# Mutating a minibinder against an HU family DNA-binding protein

A phenylalanine on a β-strand is the only aromatic residue in a target site made largely of aliphatic and small side chains. The target is an HU family DNA-binding protein from Actinomycetes, and the binder is a helical miniprotein of 90 residues.

Target sequence: MNKRELVDAVAQGADLSKSGAESAVDAVVEAISSALANGDKVTLPGFGTFEVRERAARSGRNPQTGEAMEIAASRSAGFKPASALKQSLNG

Starting design: SPSPEKKIVIILIMLILALLMAQDAKKKKGEERKRYEKNAELLTNMIAAFFEGDEKAKERYRKQLEKNAKSPEEKKYVERVLALMKEFRS

The predicted pose of the binder on its target:
């Protein structure tokens, strides 16, 4: 499913114009993206929670050479499904 | 009964409707803004109760929304979410 197909589904299901549905989809994406950029979570009932996952910089060892190596800090977007979503996937 | 993909889309549409009501509140002033904000909160809570399987809480929120939703716009948001809940369980 691409963006156009999602917009069409929203227009039909929410009884919106195509332009109104596209604006709503864009607003949701922007709201989630902005919240994550700010380090905030987005909890959507029945769907799940979007959050930023952080991994601190740390020292480790190269398992092949045994030499110390630096593991850089990183951030990633994570998604924790709600129980209702998990149930929907399993029928 | 909806396919798993259709169920996921229905969930997203219900949440988008609650968001749209909250966004519409920002276009209102005074008591109307407060009413729209409260009804958007009630709608979100009804959706949450539905997915938690808490039918008593869902019905309580539905009754509050029926009492408080005065404009045609507010009533349409509520009616559309209820229809989607019915489709989700069909």
């Amino acid at each position: 499913m691409n963006k156009r197909e999602l917009v069409d589904a929203v227009a039909q299901g929410a009884d919106l114009s195509k332009s109104g549905a596209e604006s709503a989809v864009d607003a949701v994406v922007e709201a989630i993206s902005s919240a994550l950029a700010n380090g905030d979570k987005v909890t959507l009932p029945g769907f799940g929670t979007f959050e930023v996952r952080e991994r601190a910089a740390r020292s480790g060892r190269n398992p092949q050479t045994g030499e110390a190596m630096e593991i850089a800090a990183s951030r990633s977007a994570g998604f924790k499904p709600a129980s209702a979503l998990k149930q929907s996937l399993n029928g | 009964s909806p396919s798993p993909e259709k169920k996921i889309v229905i969930i997203l549409i219900m949440l988008i409707l609650a968001l749209l009501m909250a966004q519409d509140a920002k276009k209102k002033k005074g008591e109307e803004r407060k009413r729209y904000e409260k009804n958007a909160e009630l709608l979100t809570n009804m959706i949450a109760a539905f997915f938690e399987g808490d039918e008593k809480a869902k019905e309580r929120y539905r009754k509050q929304l029926e009492k408080n939703a005065k404009s045609p716009e507010e009533k349409k948001y509520v009616e559309r979410v209820l229809a989607l809940m019915k489709e989700f369980r069909s």

Binder helix 1 runs across the site, touching target Phe47 as well as Val10, Ala14 and Val28. Helix 2 meets the target's Pro45–Gly46 loop, and helix 4 reaches target Ala14. All structures are predictions, and every outcome is computed from the modelled interface rather than measured. Each candidate mutates the working design, the best binder so far, and is compared with it.

## 1. F51Y

Binder Phe51, in helix 2, rests against target Gly46 and Ala84. With tyrosine there, the candidate is predicted to bind more weakly. It has no reliable pose, though the hydroxyl may be costly to bury on this nonpolar patch.

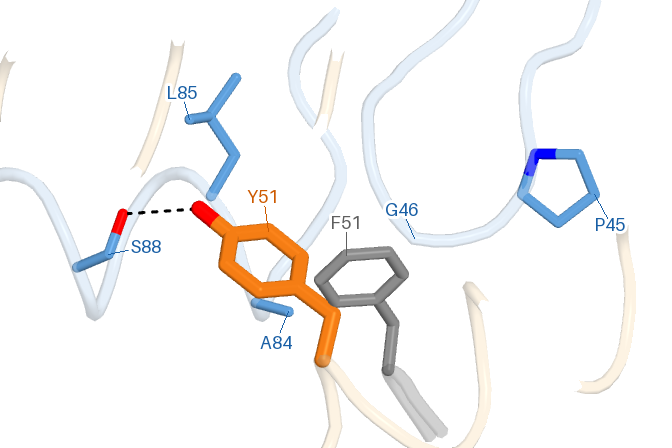
F51Y near target Pro45, Gly46 and Ala84, with the old side chain gray, the new one orange and target residues blue. These views use one predicted model apiece and draw its polar contacts as dashes; the discussion ignores those that don't recur across predictions.

## 2. F88Y

Binder Phe88, in helix 4, only grazes target Ser88. The modelled interaction is about as strong with tyrosine, and the working design stays unchanged. The new hydroxyl hydrogen-bonds to that serine while binder Arg80 loses its packing on target Ala14, so the changes may cancel.

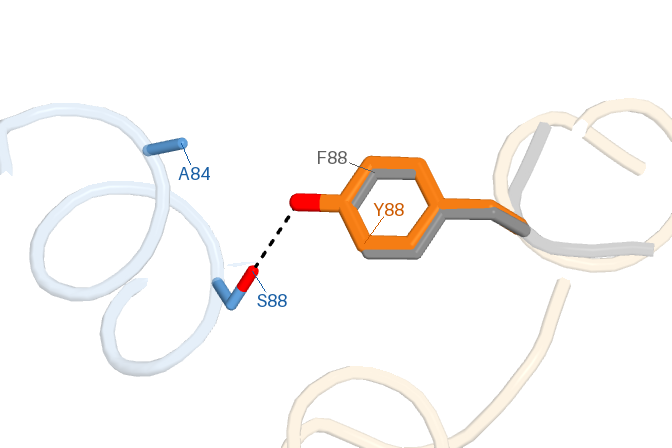
F88Y with target Ala84 and Ser88.

## 3. L12V/L20F

In binder helix 1, Leu12 contacts target Phe47 and Leu20 contacts target Ala24. Shrinking the first and enlarging the second is inferior by the score. No dependable pose emerges, and either lost packing or crowding could be responsible.

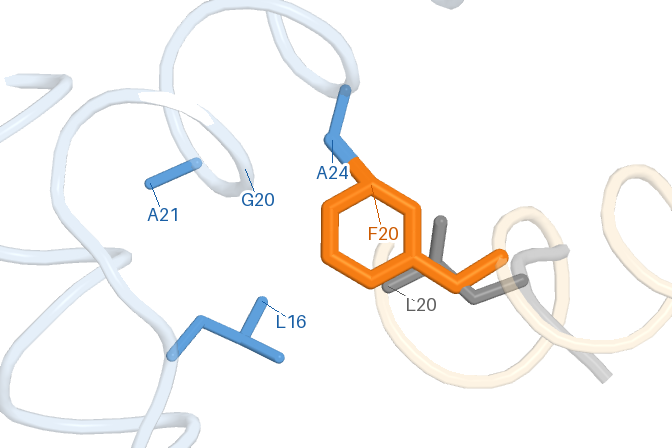
L20F with target Leu16, Ala21 and Ala24.

## 4. L84Q

Binder Leu84, in helix 4, lightly brushes target Gly13. The glutamine variant is expected to be a stronger binder and becomes the working design. Gln84 is just as marginal a contact, while binder Ile8 and Arg80 lose packing on target Leu89 and Ala14, respectively. These contacts do not explain the gain.

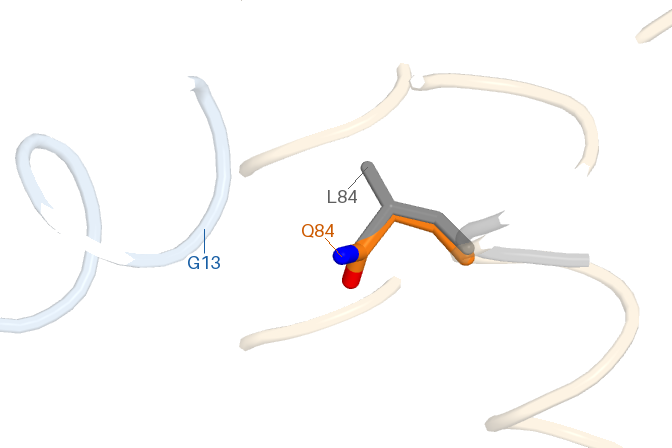
L84Q beside target Gly13.

## 5. K76H

Binder Lys76, in helix 4, has no consistent partner on the target. With histidine the modelled interaction gets stronger, and the mutation is kept. His76 hydrogen-bonds to the backbone of target Ala14 and leans on target Asp15. Binder Arg80 now bonds to the backbone of target Gly13, and binder Gln84 packs against that glycine. Helix 4 probably benefits from engaging the end of a target helix, where backbone groups are free to take partners.

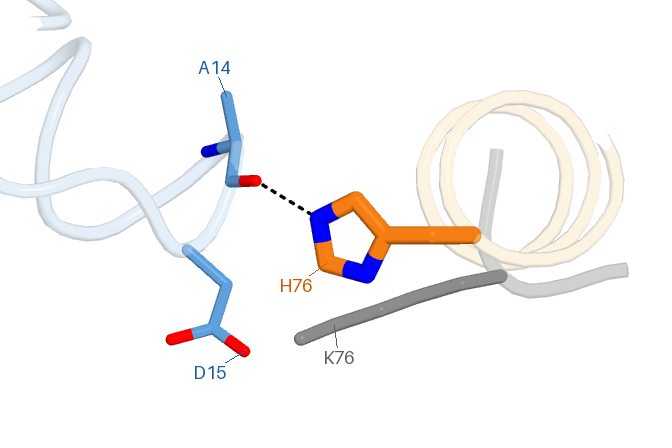
K76H with target Ala14 and Asp15.

## 6. L17K

Binder Leu17, in helix 1, covers target Ala14. The lysine candidate is predicted to bind far more weakly. Its placement is uncertain, but putting a charge against a methyl group plausibly costs hydration without supplying a partner.

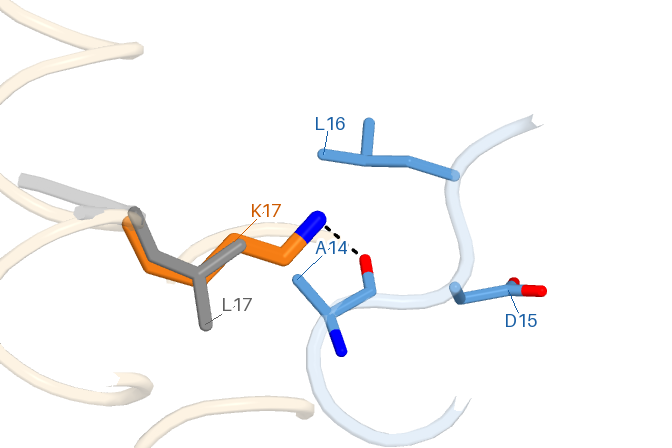
L17K near target Ala14, Asp15 and Leu16.

## 7. I8L/I47T

Binder Ile8, in helix 1, sits against target Leu85 and Leu89, while Ile47 in helix 2 skims target Pro45. The pair of mutations is far inferior by the score. Leu8 keeps only target Leu85, and Thr47 makes no lasting contact. Binder Ile11, Leu15 and Leu19 also lose packing, suggesting that helix 1 seats less well, though neither mutation can be singled out.

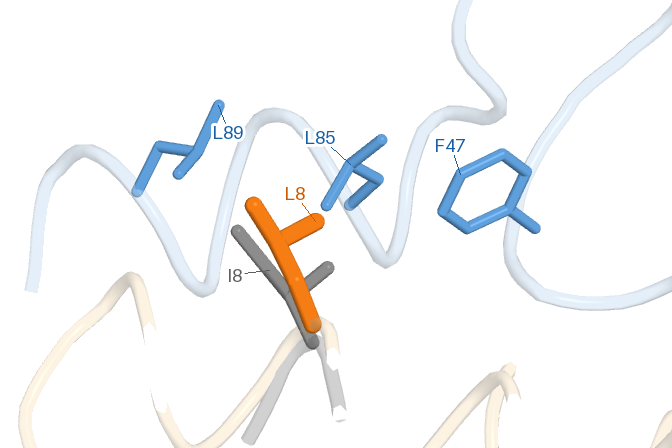
I8L with target Phe47, Leu85 and Leu89.

## 8. I16M

Binder Ile16, in helix 1, presses on target Val10. Methionine makes the modelled interaction much weaker. It reaches target Val10, Val25 and Val28, while binder Leu19 loses target Ala27. Wider reach need not mean better fit: this valine-lined surface may prefer a compact, branched side chain to a long, flexible one.

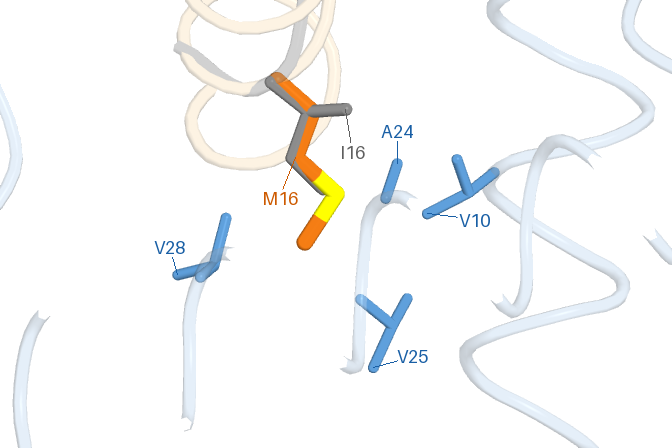
I16M among target Val10, Val25 and Val28.

## 9. K7A/I13R

In binder helix 1, Lys7 touches target Ser88, and Ile13 lies over target Val10, Gly13 and Ala14. This candidate is expected to be a much weaker binder. It yields no trustworthy pose. Arginine may be too long for such close packing, but removing the lysine could also matter.

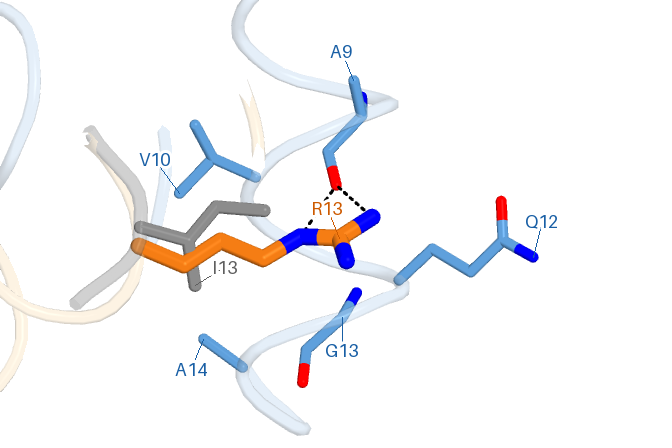
I13R near target Val10, Gly13 and Ala14.

## 10. I13Y

Binder Ile13 now changes alone, on the same patch of target Val10, Gly13 and Ala14. By the score, tyrosine is far inferior. The pose is again unresolved, and a shortage of room between the helices would fit both this result and the arginine one.

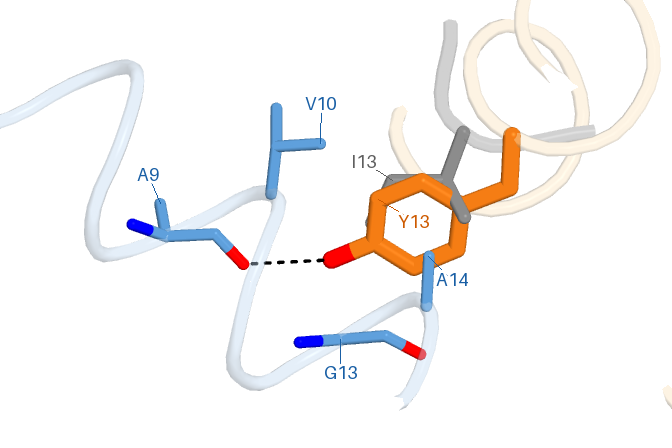
I13Y with target Ala9, Val10, Gly13 and Ala14.

## 11. H76W

Binder His76 bonds to the backbone of target Ala14 and rests on target Asp15. With tryptophan, predicted binding is much weaker. The larger ring only brushes target Ala14, Asp15 and Leu16, the hydrogen bond disappears, and binder Gln84 stops packing on target Gly13. Histidine's advantage seems to lie in a well-placed polar group more than in aromaticity.

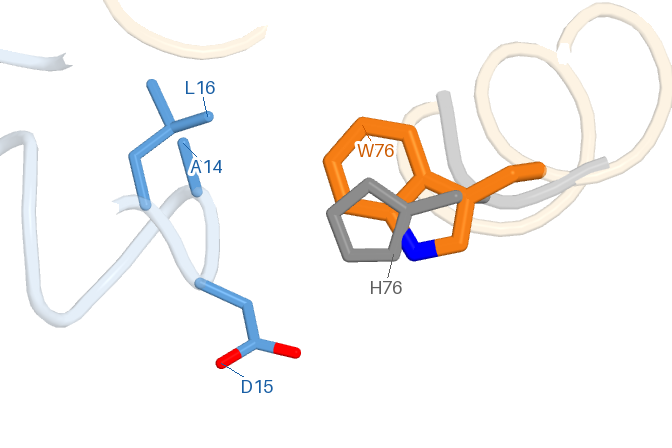
H76W beside target Ala14, Asp15 and Leu16.

## 12. F51L/Q84L

Binder Phe51 spans target Gly46 and Ala84, and in the working design binder Gln84 touches target Gly13 and bonds to its backbone. With leucine at both positions, the modelled interaction gets far weaker. Leu51 retains only target Gly46, and Leu84 hardly reaches target Gly13. Binder Thr44 gains target Pro45, but binder Ile11 and Leu19 lose packing. Undoing L84Q probably contributes, given candidate 4, while the share of F51L is unknown.

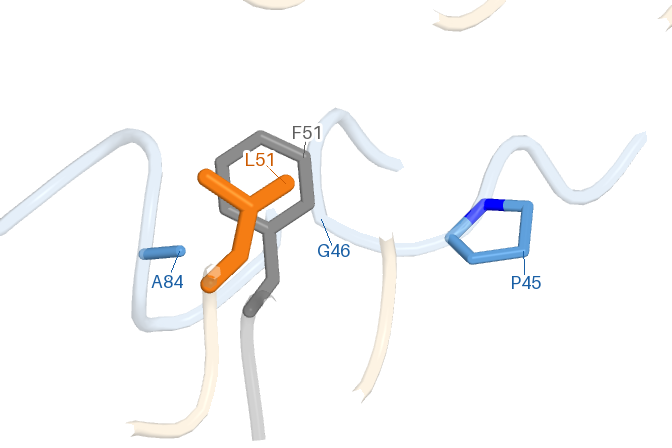
F51L with target Pro45, Gly46 and Ala84.

## 13. L12A/A48F

Binder Leu12 meets target Phe47, and Ala48 in helix 2 sits against target Pro45. The double mutant is predicted to bind far more weakly. It cannot be placed with confidence; a cavity at position 12 and a clash at position 48 are both plausible.

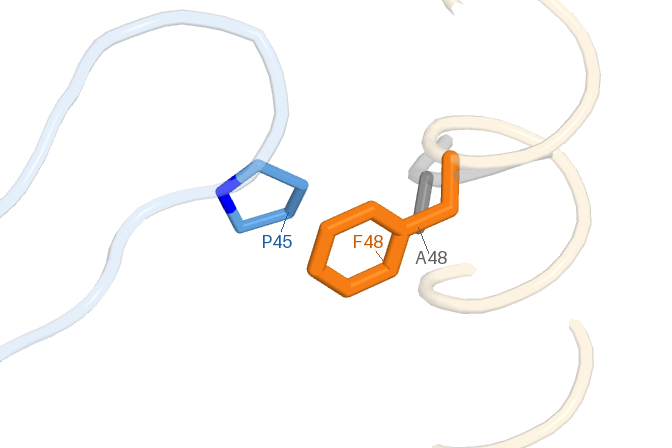
A48F beside target Pro45.

## 14. I11V

Binder Ile11, in helix 1, lies on target Gly46 and Phe47. The valine variant is expected to be a weaker binder. It keeps both partners, so the difference may be that a side chain one carbon smaller fills the space less completely.

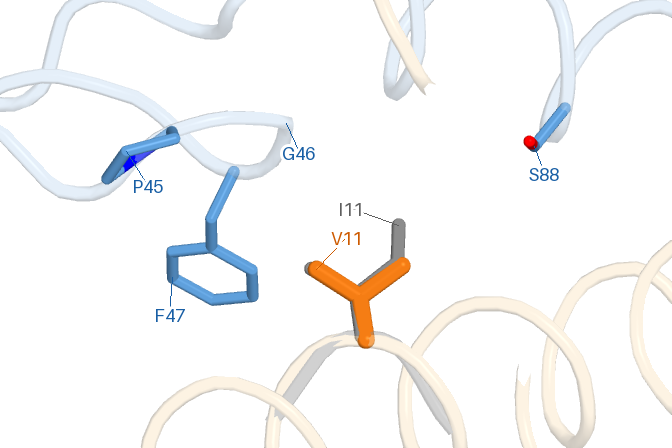
I11V with target Gly46 and Phe47.

## 15. V9F/R80V

Binder Val9, in helix 1, grazes target Met1 and Ala9, while binder Arg80 bonds to the backbone of target Gly13 and contacts target Ala14. The candidate is far inferior by the score and lacks a reliable pose. Valine cannot make arginine's side-chain hydrogen bond, although added bulk at position 9 may be equally to blame.

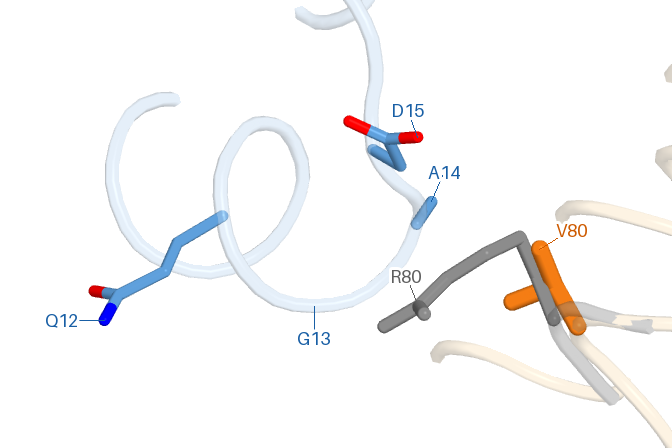
R80V near target Gly13, Ala14 and Asp15.

## 16. H76W/R80L

Binder His76 and Arg80 hydrogen-bond to the target backbone at Ala14 and Gly13, respectively. Replacing both leaves the modelled interaction much weaker, with no settled pose. H76W is already damaging alone, so the effect of R80L is unclear, though leucine has no polar group to offer here.

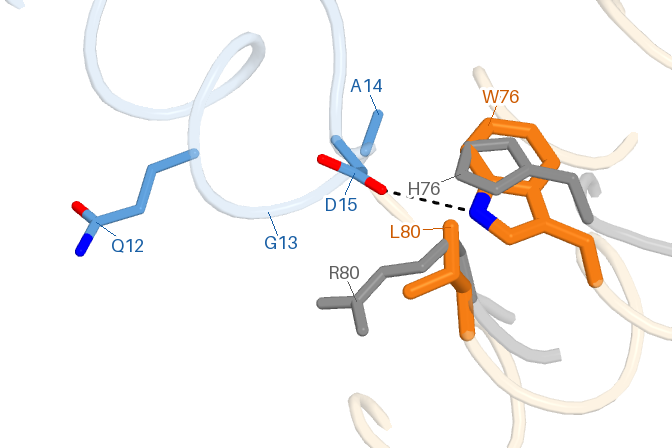
H76W and R80L with target Gly13, Ala14 and Asp15.

## 17. I13T

Binder Ile13 contacts target Val10, Gly13 and Ala14. With threonine the candidate is predicted to bind more tightly, and it becomes the working design. Thr13 keeps target Gly13 and Ala14 but gives up Val10. Binder Glu5 and Val9 gain packing on target Met1 and Ala9, respectively, and binder His76 adds a bond to the backbone of target Asp15. Binder Leu19 loses target Ala27 and Val28. Unlike arginine or tyrosine, a small branched residue may let the helices settle closer.

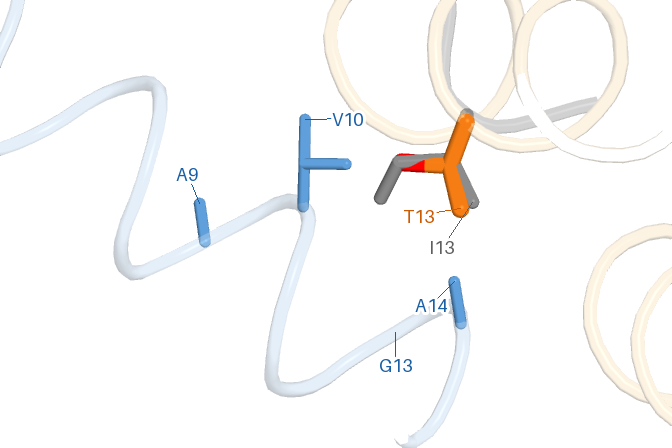
I13T with target Ala9, Val10, Gly13 and Ala14.

## 18. I16W/I47M

Binder Ile16 rests on target Val10, and binder Ile47 just reaches target Pro45. A much weaker binder is expected from these mutations. No convincing pose results. Tryptophan may overfill a spot where methionine also fares badly, but I47M is not tested separately.

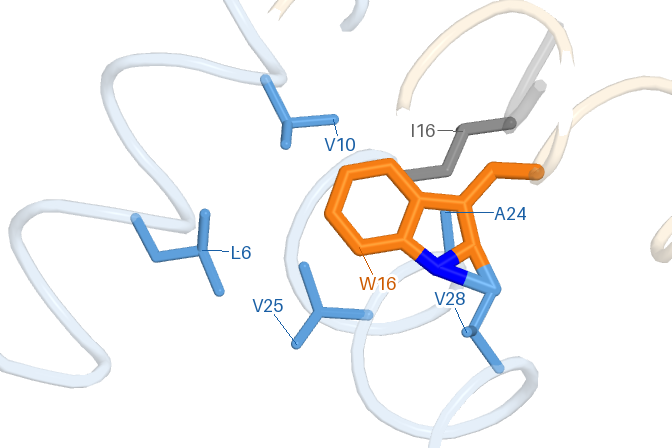
I16W among target Leu6, Val10, Val25 and Val28.

## 19. P4A/L15N

In binder helix 1, Pro4 contacts target Leu89, and Leu15 contacts target Leu44 and Pro45. The candidate is superior by the score, and both mutations are kept. Ala4 only skims target Ser88 and Leu89, while Asn15 stays against target Leu44 and hydrogen-bonds to the backbone of target Pro45.

Elsewhere, binder Leu12 trades target Phe47 for Leu6, binder Ile8 and Leu19 gain target Leu89 and Val28, respectively, and binder Leu20 loses target Leu16. The new bond may help, as may reseating the helix without proline; the two effects cannot be separated.

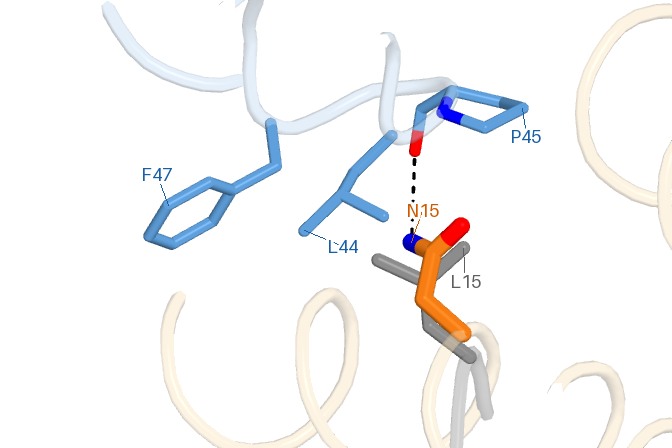
L15N with target Leu44, Pro45 and Phe47.

## The final design

Candidate 19 is the best overall. It carries P4A/I13T/L15N/K76H/L84Q, has a confidently modelled interface and is predicted to bind far more tightly than the starting design.

Final sequence: SPSAEKKIVIILTMNILALLMAQDAKKKKGEERKRYEKNAELLTNMIAAFFEGDEKAKERYRKQLEKNAKSPEEKHYVERVLAQMKEFRS

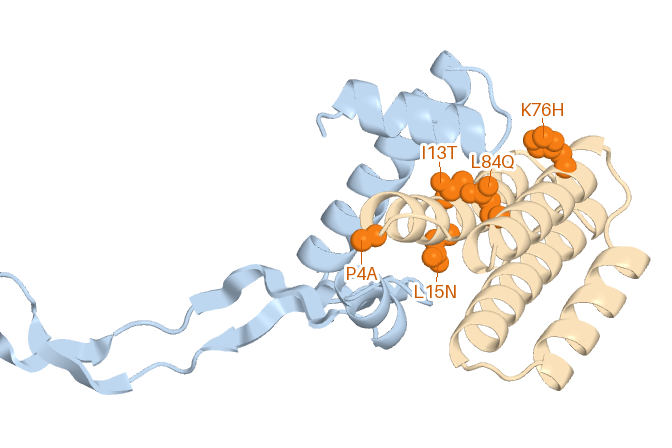
The whole final complex, with the target pale blue, the binder pale orange and side chains that differ from the start as orange spheres.

## What this target wants

The predictions favor a closely fitted, mostly nonpolar face on binder helix 1. Ile8 and Ile11 cover target Phe47, Ile16 meets target Val10 and Val28, and Leu17 covers target Ala14, with binder Leu12, Leu19 and Leu20 completing the face. Binder position 13, opposite target Gly13 and Ala14, does best with threonine, the smallest residue tried. On helix 2, Phe51 and Ala48 cover the target's Pro45–Gly46 loop.

Around this core, the predictions favor polar side chains that reach target backbone. Binder His76, Arg80 and Gln84 bond to target Gly13 through Asp15, and binder Asn15 bonds to target Pro45, although its benefit is seen only together with Ala4.

On the binder, the predictions argue against bulk at position 13, methionine at 16, lysine at 17, a shorter side chain at 11, a ring hydroxyl at 51 and tryptophan at 76. Large aromatics at 9, 16, 20 and 48 and smaller residues at 12 are also suspect, but that evidence comes only from paired mutations.